# Designing a nanobody against a bacterial nucleotidyltransferase domain

The target is a bacterial polymerase beta nucleotidyltransferase domain-containing protein: MNEKEKNNLIKKIAKRYSLRLLLLFGSQVEGKNLHSESDFDVAYLSAKKLTLRQETRMMLELSPYFRSENIDLVNLKEASPLLFYSVFQKCKVIYQENDLIFPSYRVYSFKKYIEAKPLYELKFQRFKEKIKTY

The starting nanobody, numbered sequentially along its chain, is: QVQLQESGGGLVQAGGSLRLSCAVSGSSVSDNVNGWYRQAPGKQREFVASIGTFGYTIYRDSVKGRFTISRDNAKNTVYLQMNSLKPEDTAVYYCNARTISPSRPGSLESYWGQGTQVTVSS

Here is the predicted structure of the unmutated complex.
């Protein structure tokens, strides 16, 4: 597919599933350990709650865009704060509803990470104390 | 039960044309990603062409401009028009349908036909 066809496909998918954001992340963005069976890690944000069947159909419909049957979808509304933040740290924007969606959610991802960070650091401190006390 | 039946294979001279057909039952072709694959003796099965649910097509580089995948929703049939055939196109051609599992709606399943022989003589 040429770029015009790819763009039209993504617009059709975004309309069908009320997508606000579609991001590529993981190994395909980082360039590590790529091979023909490598997964495409794709994160999405939708204005509606998708059923499992709808998510599965969206995977099927994205296959021509990535030329791959190996697509893993992540629902950003259900992602942990750490996963949510990590996705926005290194990703490629496939689709956004408007020019403010990606930057707004990137800022939000950082705020959610900072909010959760003291708990991660407390757990890490407790782990370090366990290692030292034996 | 999704079932696929290929037809239209045969023997043809180099430079000739064939049209392969894949009759699909148990699902609508418009709900599938449909494809053609081929396997020559002693080689791994290789991708030839596919058509997505929105009708966008993908081709193996070596067949671009010579092969055309299409579908007819009314006949529930997928086609591969093969023009300017070369001896290296000789293979068993398999059609494939990839769709949502009837029993596991969170999973995709692939279904295959039995294959049709295409032989291109020099």
């Amino acid at each position: 597919m040429n770029e015009k066809e790819k763009n039209n496909l993504i617009k059709k998918i975004a309309k069908r599933y009320s997508l606000r954001l579609l991001l590529l992340f993981g190994s395909q963005v980082e360039g590590k350990n790529l091979h023909s069976e490598s997964d495409f890690d794709v994160a999405y944000l939708s204005a509606k709650k998708l059923t499992l069947r709808q998510e599965t159909r969206m995977m099927l419909e994205l296959s021509p865009y990535f030329r791959s049957e190996n697509i893993d979808l992540v629902n950003l509304k259900e992602a942990s704060p750490l996963l949510f933040y990590s996705v926005f740290q290194k990703c490629k924007v496939i689709y956004q509803e408007n020019d403010l969606i990606f930057p707004s959610y990137r800022v939000y991802s950082f705020k959610k990470y900072i909010e959760a960070k003291p708990l991660y650091e407390l757990k890490f401190q407790r782990f370090k104390e366990k290692i030292k006390t034996y | 039960q999704v079932q696929l039946q290929e037809s239209g294979g045969g023997l043809v001279q180099a430079g000739g044309s064939l049209r392969l057909s894949c009759a699909v039952s148990g699902s609508s072709v418009s709900d599938n990603v449909n494809g053609w694959y081929r396997q020559a003796p002693g080689k791994q099965r290789e991708f030839v062409a596919s058509i997505g649910t929105f009708g966008y097509t993908i081709y193996r580089d070596s067949v671009k401009g010579r092969f055309t995948i299409s579908r007819d929703n009314a006949k529930n049939t997928v086609y591969l028009q093969m023009n300017s055939l070369k001896p290296e196109d000789t293979a068993v051609y398999y059609c494939n349908a990839r769709t949502i599992s009837p029993s596991r709606p969170g999973s995709l399943e692939s279904y295959w036909g039995q294959g049709t022989q295409v032989t291109v003589s020099s």

All structures and binding effects here come from computation rather than measurement.

1. What do T53G, Y56D and G106L do together? The variant comes out far behind the starting design in the prediction, with no reliable placement on the target. Binder Y56 in CDR2 originally rests against target M1, E5 and L9, so aspartate may put a negative charge beside E5. With several substitutions at once, the cause stays open.

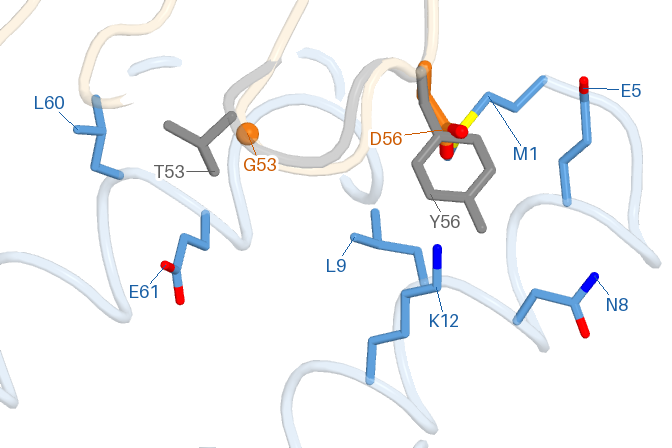
Y56D and T53G laid onto the earlier pose near target M1, E5, L9, L60 and E61, with old side chains gray, new ones orange and target residues blue. In every panel, a dashed line is a polar contact in that particular model; some don't hold up in repeat predictions, and the text doesn't count them.

2. How does G106V fare alone, in CDR3? It is inferior by the score. Valine reaches target L52, R53 and T56, but the backbone hydrogen bonds from binder positions 105 and 106 to T56 disappear, and binder R98 loses target L60 and S63. The loop may need glycine's small size or flexibility.

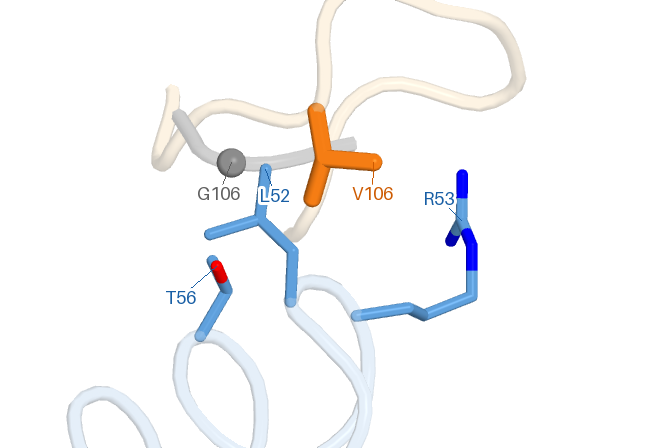
G106V with target L52, R53 and T56.

3. What happens with I58F in CDR2? It comes out ahead in the prediction and becomes the running best. Isoleucine touches target P64 and R67, whereas phenylalanine spans M1, L9 and P64, suggesting that a larger ring covers this nonpolar patch better. Binder F47 takes up R67 and binder T53 gains a hydrogen bond to target E61, although CDR3 gives up some contacts.

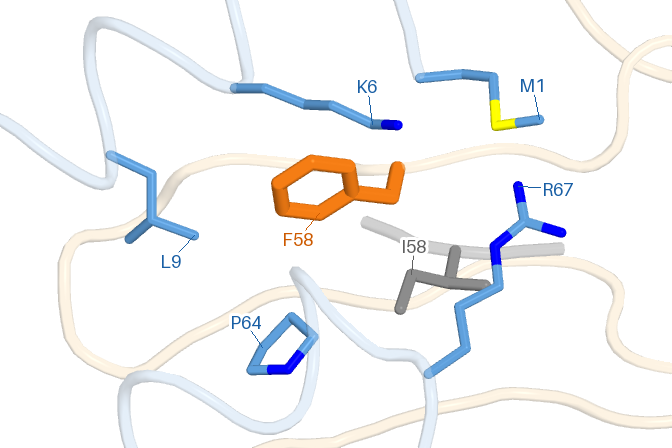
I58F with target M1, K6, L9, P64 and R67.

4. Does D31E in CDR1 make a difference? It scores about level and is not kept. In the running best, the aspartate only grazes target R57 and L60. The longer glutamate forms a salt bridge and a backbone hydrogen bond with R57, but binder T53 loses its bond to target E61, perhaps cancelling the gain.

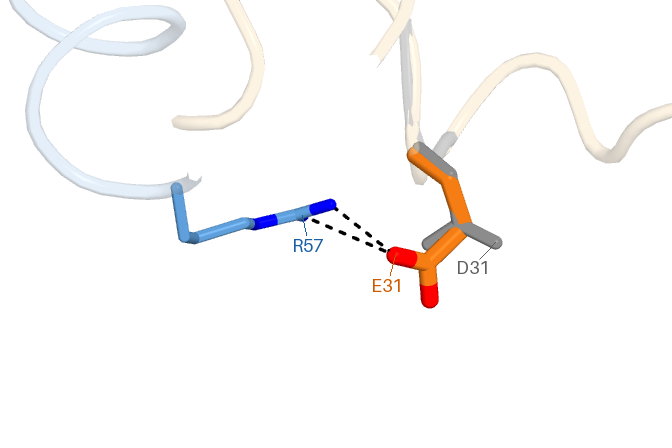
D31E with target R57.

5. What about F54D, R98K and E109R? They fall far behind in the prediction, and the complex cannot be modelled with confidence. In the running best, binder F54 lies against target K12, I13, R16 and E61, while binder R98 bonds to S63 and E69. Either substitution could disturb those contacts, and E109R reverses a charge near target E69.

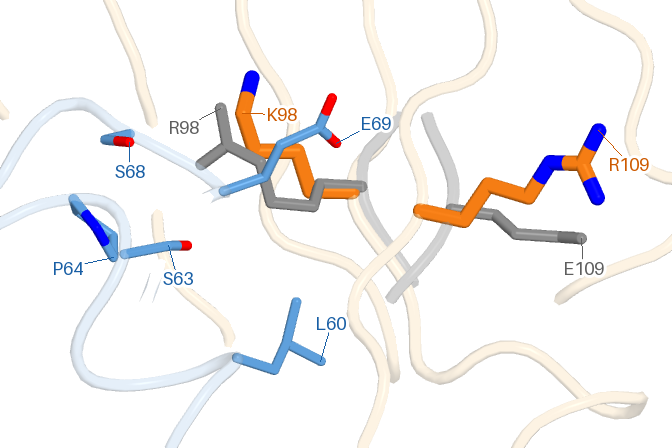
R98K and E109R laid onto the earlier pose near target L60, S63 and E69.

6. Where do T53F, F58Y and G106P lead? The result is far inferior by the score, and its position is uncertain. Binder position 53 gives up the hydroxyl that bonds to target E61, position 58 gains one at a nonpolar patch, and proline constrains CDR3. Their effects cannot be separated.

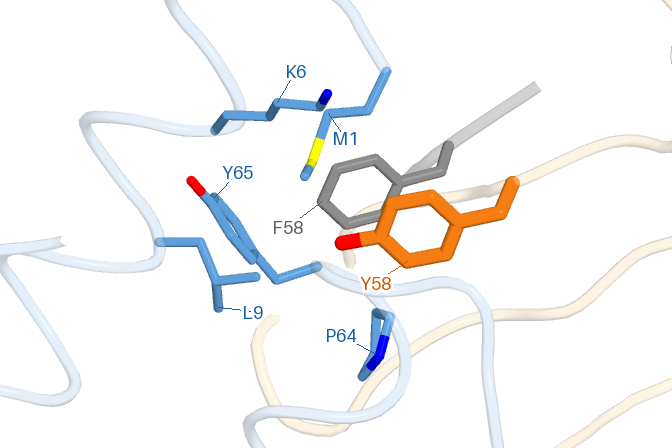
F58Y with target M1, K6, L9, P64 and Y65.

7. How does S50Y in CDR2 compare? It comes out behind in the prediction. Serine sits at the fringe of target P64, while tyrosine leans against R67. The contacts do not explain the setback.

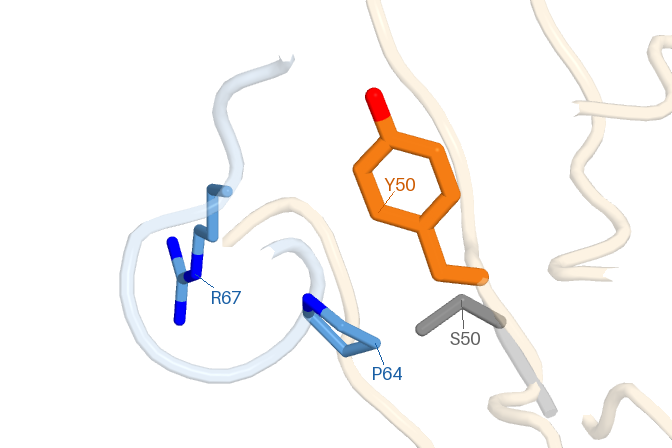
S50Y with target P64 and R67.

8. What follows from V33I, R98K and G106S? By the score, the combination is far inferior, and no trustworthy binding arrangement emerges. Binder V33 in CDR1 normally meets target L60 and P64, next to the L60 contact of binder R98. R98K also appears in round 5, but neither round isolates it.

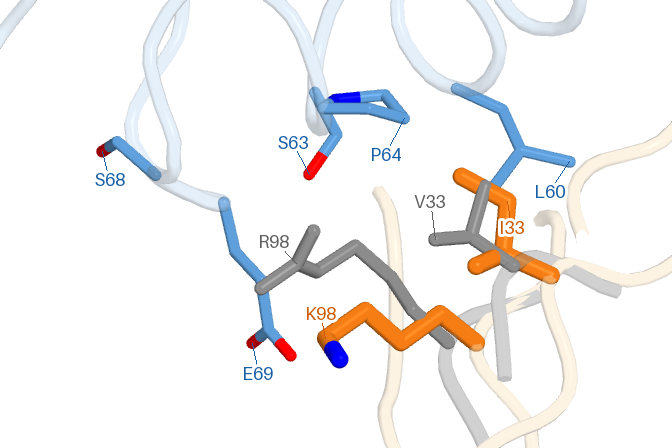
R98K and V33I with target L60, S63, P64 and E69.

9. And T53N, I100P and G106Y? The prediction puts them far behind, again without a dependable placement. Binder I100 in CDR3 lies against target T56 and R57. Proline there and a bulky tyrosine at 106 could reshape the loop, though T53N may also contribute.

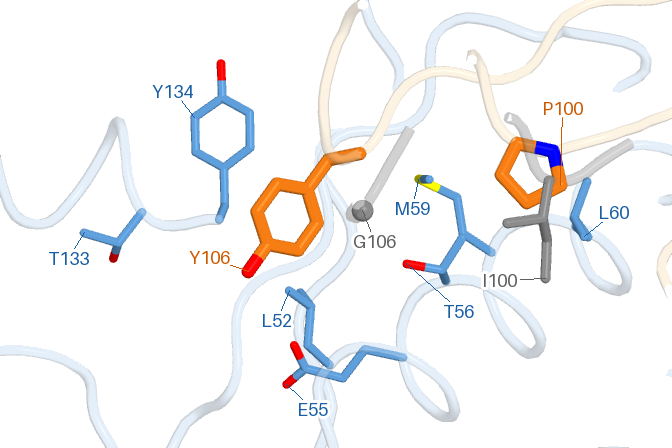
G106Y and I100P with target L52, T56, M59 and L60.

10. What does F54S do in CDR2? It is far inferior by the score. The ring lies across target K12, I13, R16 and E61, whereas serine only brushes K12 and R16. Lysine and arginine have long nonpolar stems, and covering these along with I13 probably matters greatly. That would also fit round 5, which includes F54D.

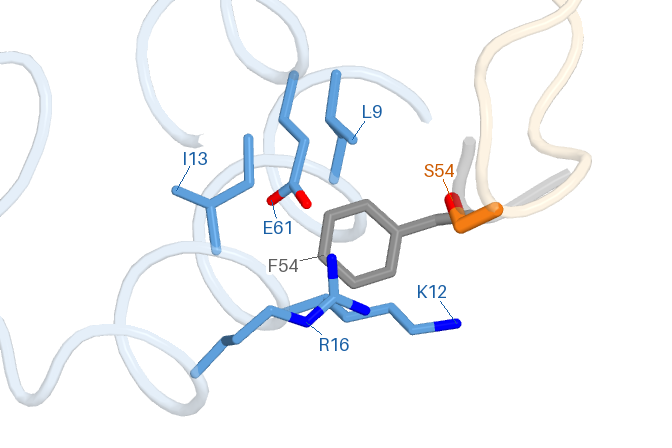
F54S with target L9, K12, I13, R16 and E61.

11. How do F58V, G106L and L108P turn out? They land far behind in the prediction, leaving the binding geometry unresolved. Valine shortens the binder's reach toward target M1, L9 and P64, and proline replaces a CDR3 leucine that meets M59, L60 and E69. Lost nonpolar coverage is plausible, but so is a distorted loop.

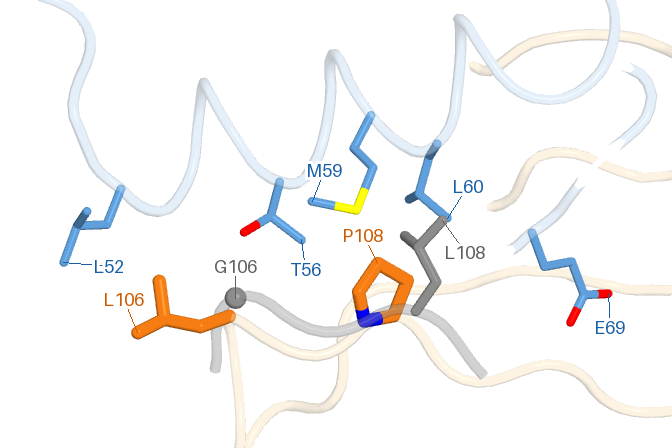
L108P and G106L with target L52, T56, M59, L60 and E69.

12. Does Y59F in CDR2 change anything? The prediction is essentially unchanged, so the running best stays. Tyrosine skims target M1 and R67, and phenylalanine skims only M1. The hydroxyl seems to contribute little at this edge.

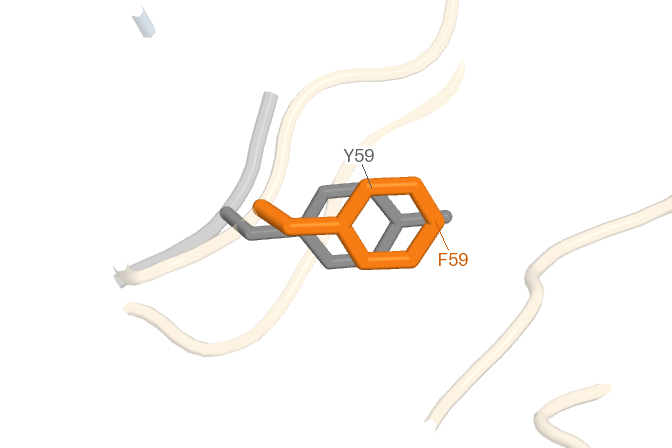
Y59F, with no target residue close enough to be drawn.

13. What comes of R98V in CDR3? It is superior by the score and is carried forward. Arginine's hydrogen bond to target S63 and salt bridge with E69 are gone, yet valine still touches L60 and E69, and binder F58 now reaches target E5 and K6. Burying a charge beside L60 may cost more than those polar bonds repay.

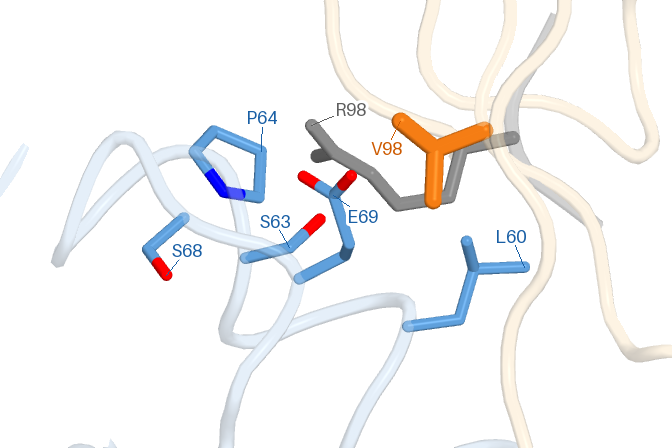
R98V with target L60, S63, P64, S68 and E69.

14. What do Y56I, V98L and P102E bring? Together they come out ahead in the prediction and form the new running best. Binder I56 keeps tyrosine's contacts with target E5, N8, L9 and K12, and binder L98 keeps valine's with L60 and E69. In CDR3, E102 forms a salt bridge with target R53, where proline had no lasting contact. Binder framework residue K64 also pairs with target E5. The added charge pairs may help, but no single substitution can take the credit.

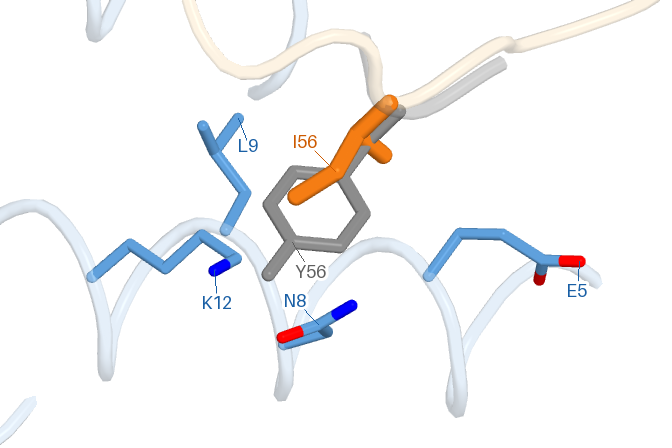
Y56I with target E5, N8, L9 and K12.

15. How does P105V in CDR3 fare? It roughly ties by the score and is left out. Valine sits more closely against target L52 than proline does, but this peripheral contact appears to add little.

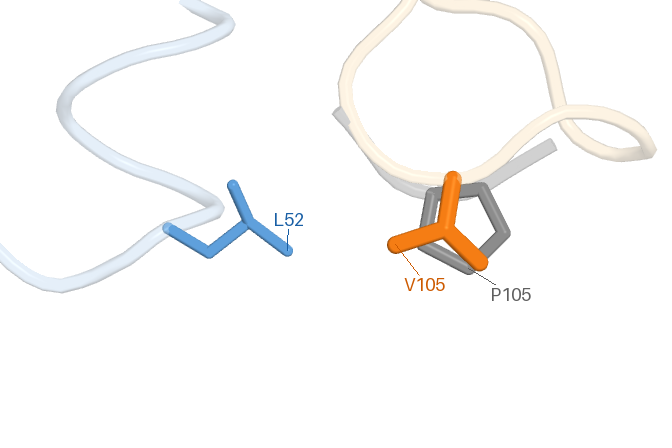
P105V with target L52.

16. What is the effect of V33L in CDR1? It comes out about even in the prediction, and valine stays. Leucine retains target P64 but loses L60, so the extra bulk brings no apparent benefit.

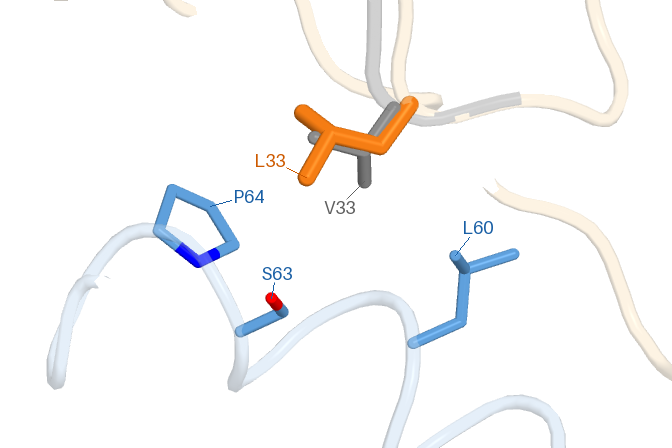
V33L with target L60, S63 and P64.

The best design overall comes from round 14 and carries Y56I, I58F, R98L and P102E. It comes out far ahead of the start in the prediction, with a confidently modelled interface.

Its sequence is: QVQLQESGGGLVQAGGSLRLSCAVSGSSVSDNVNGWYRQAPGKQREFVASIGTFGITFYRDSVKGRFTISRDNAKNTVYLQMNSLKPEDTAVYYCNALTISESRPGSLESYWGQGTQVTVSS

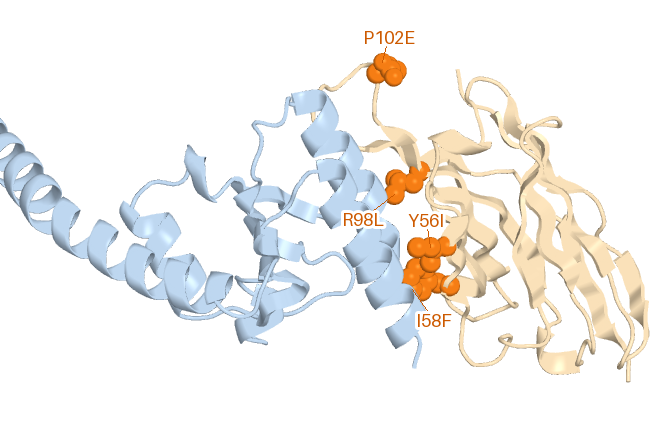
The whole final complex, with the target pale blue, the binder pale orange and side chains that differ from the start shown as orange spheres.

The predictions favor nonpolar coverage of this target's helices. In CDR2, that means an aromatic ring at binder position 54, over target L9, K12, I13, R16 and E61, and another at 58, over N2, E5, K6, L9 and P64. Between them, position 56 accommodates isoleucine or tyrosine. Around target L60, the favored binder side chains are aliphatic: V33, L108, and valine or leucine in place of arginine at 98. Binder I100 extends the coverage to target R53, T56 and R57, while framework F47 meets R67.

Complementary charges sit at the edges, binder E102 with target R53 and binder K64 with target E5, though neither pair is tested alone. The predictions argue against shrinking binder F54 to serine, placing tyrosine at 50 or replacing G106 with valine. Other replacements at 106 appear only in combinations, all of which fall far behind, so glycine remains the favored choice.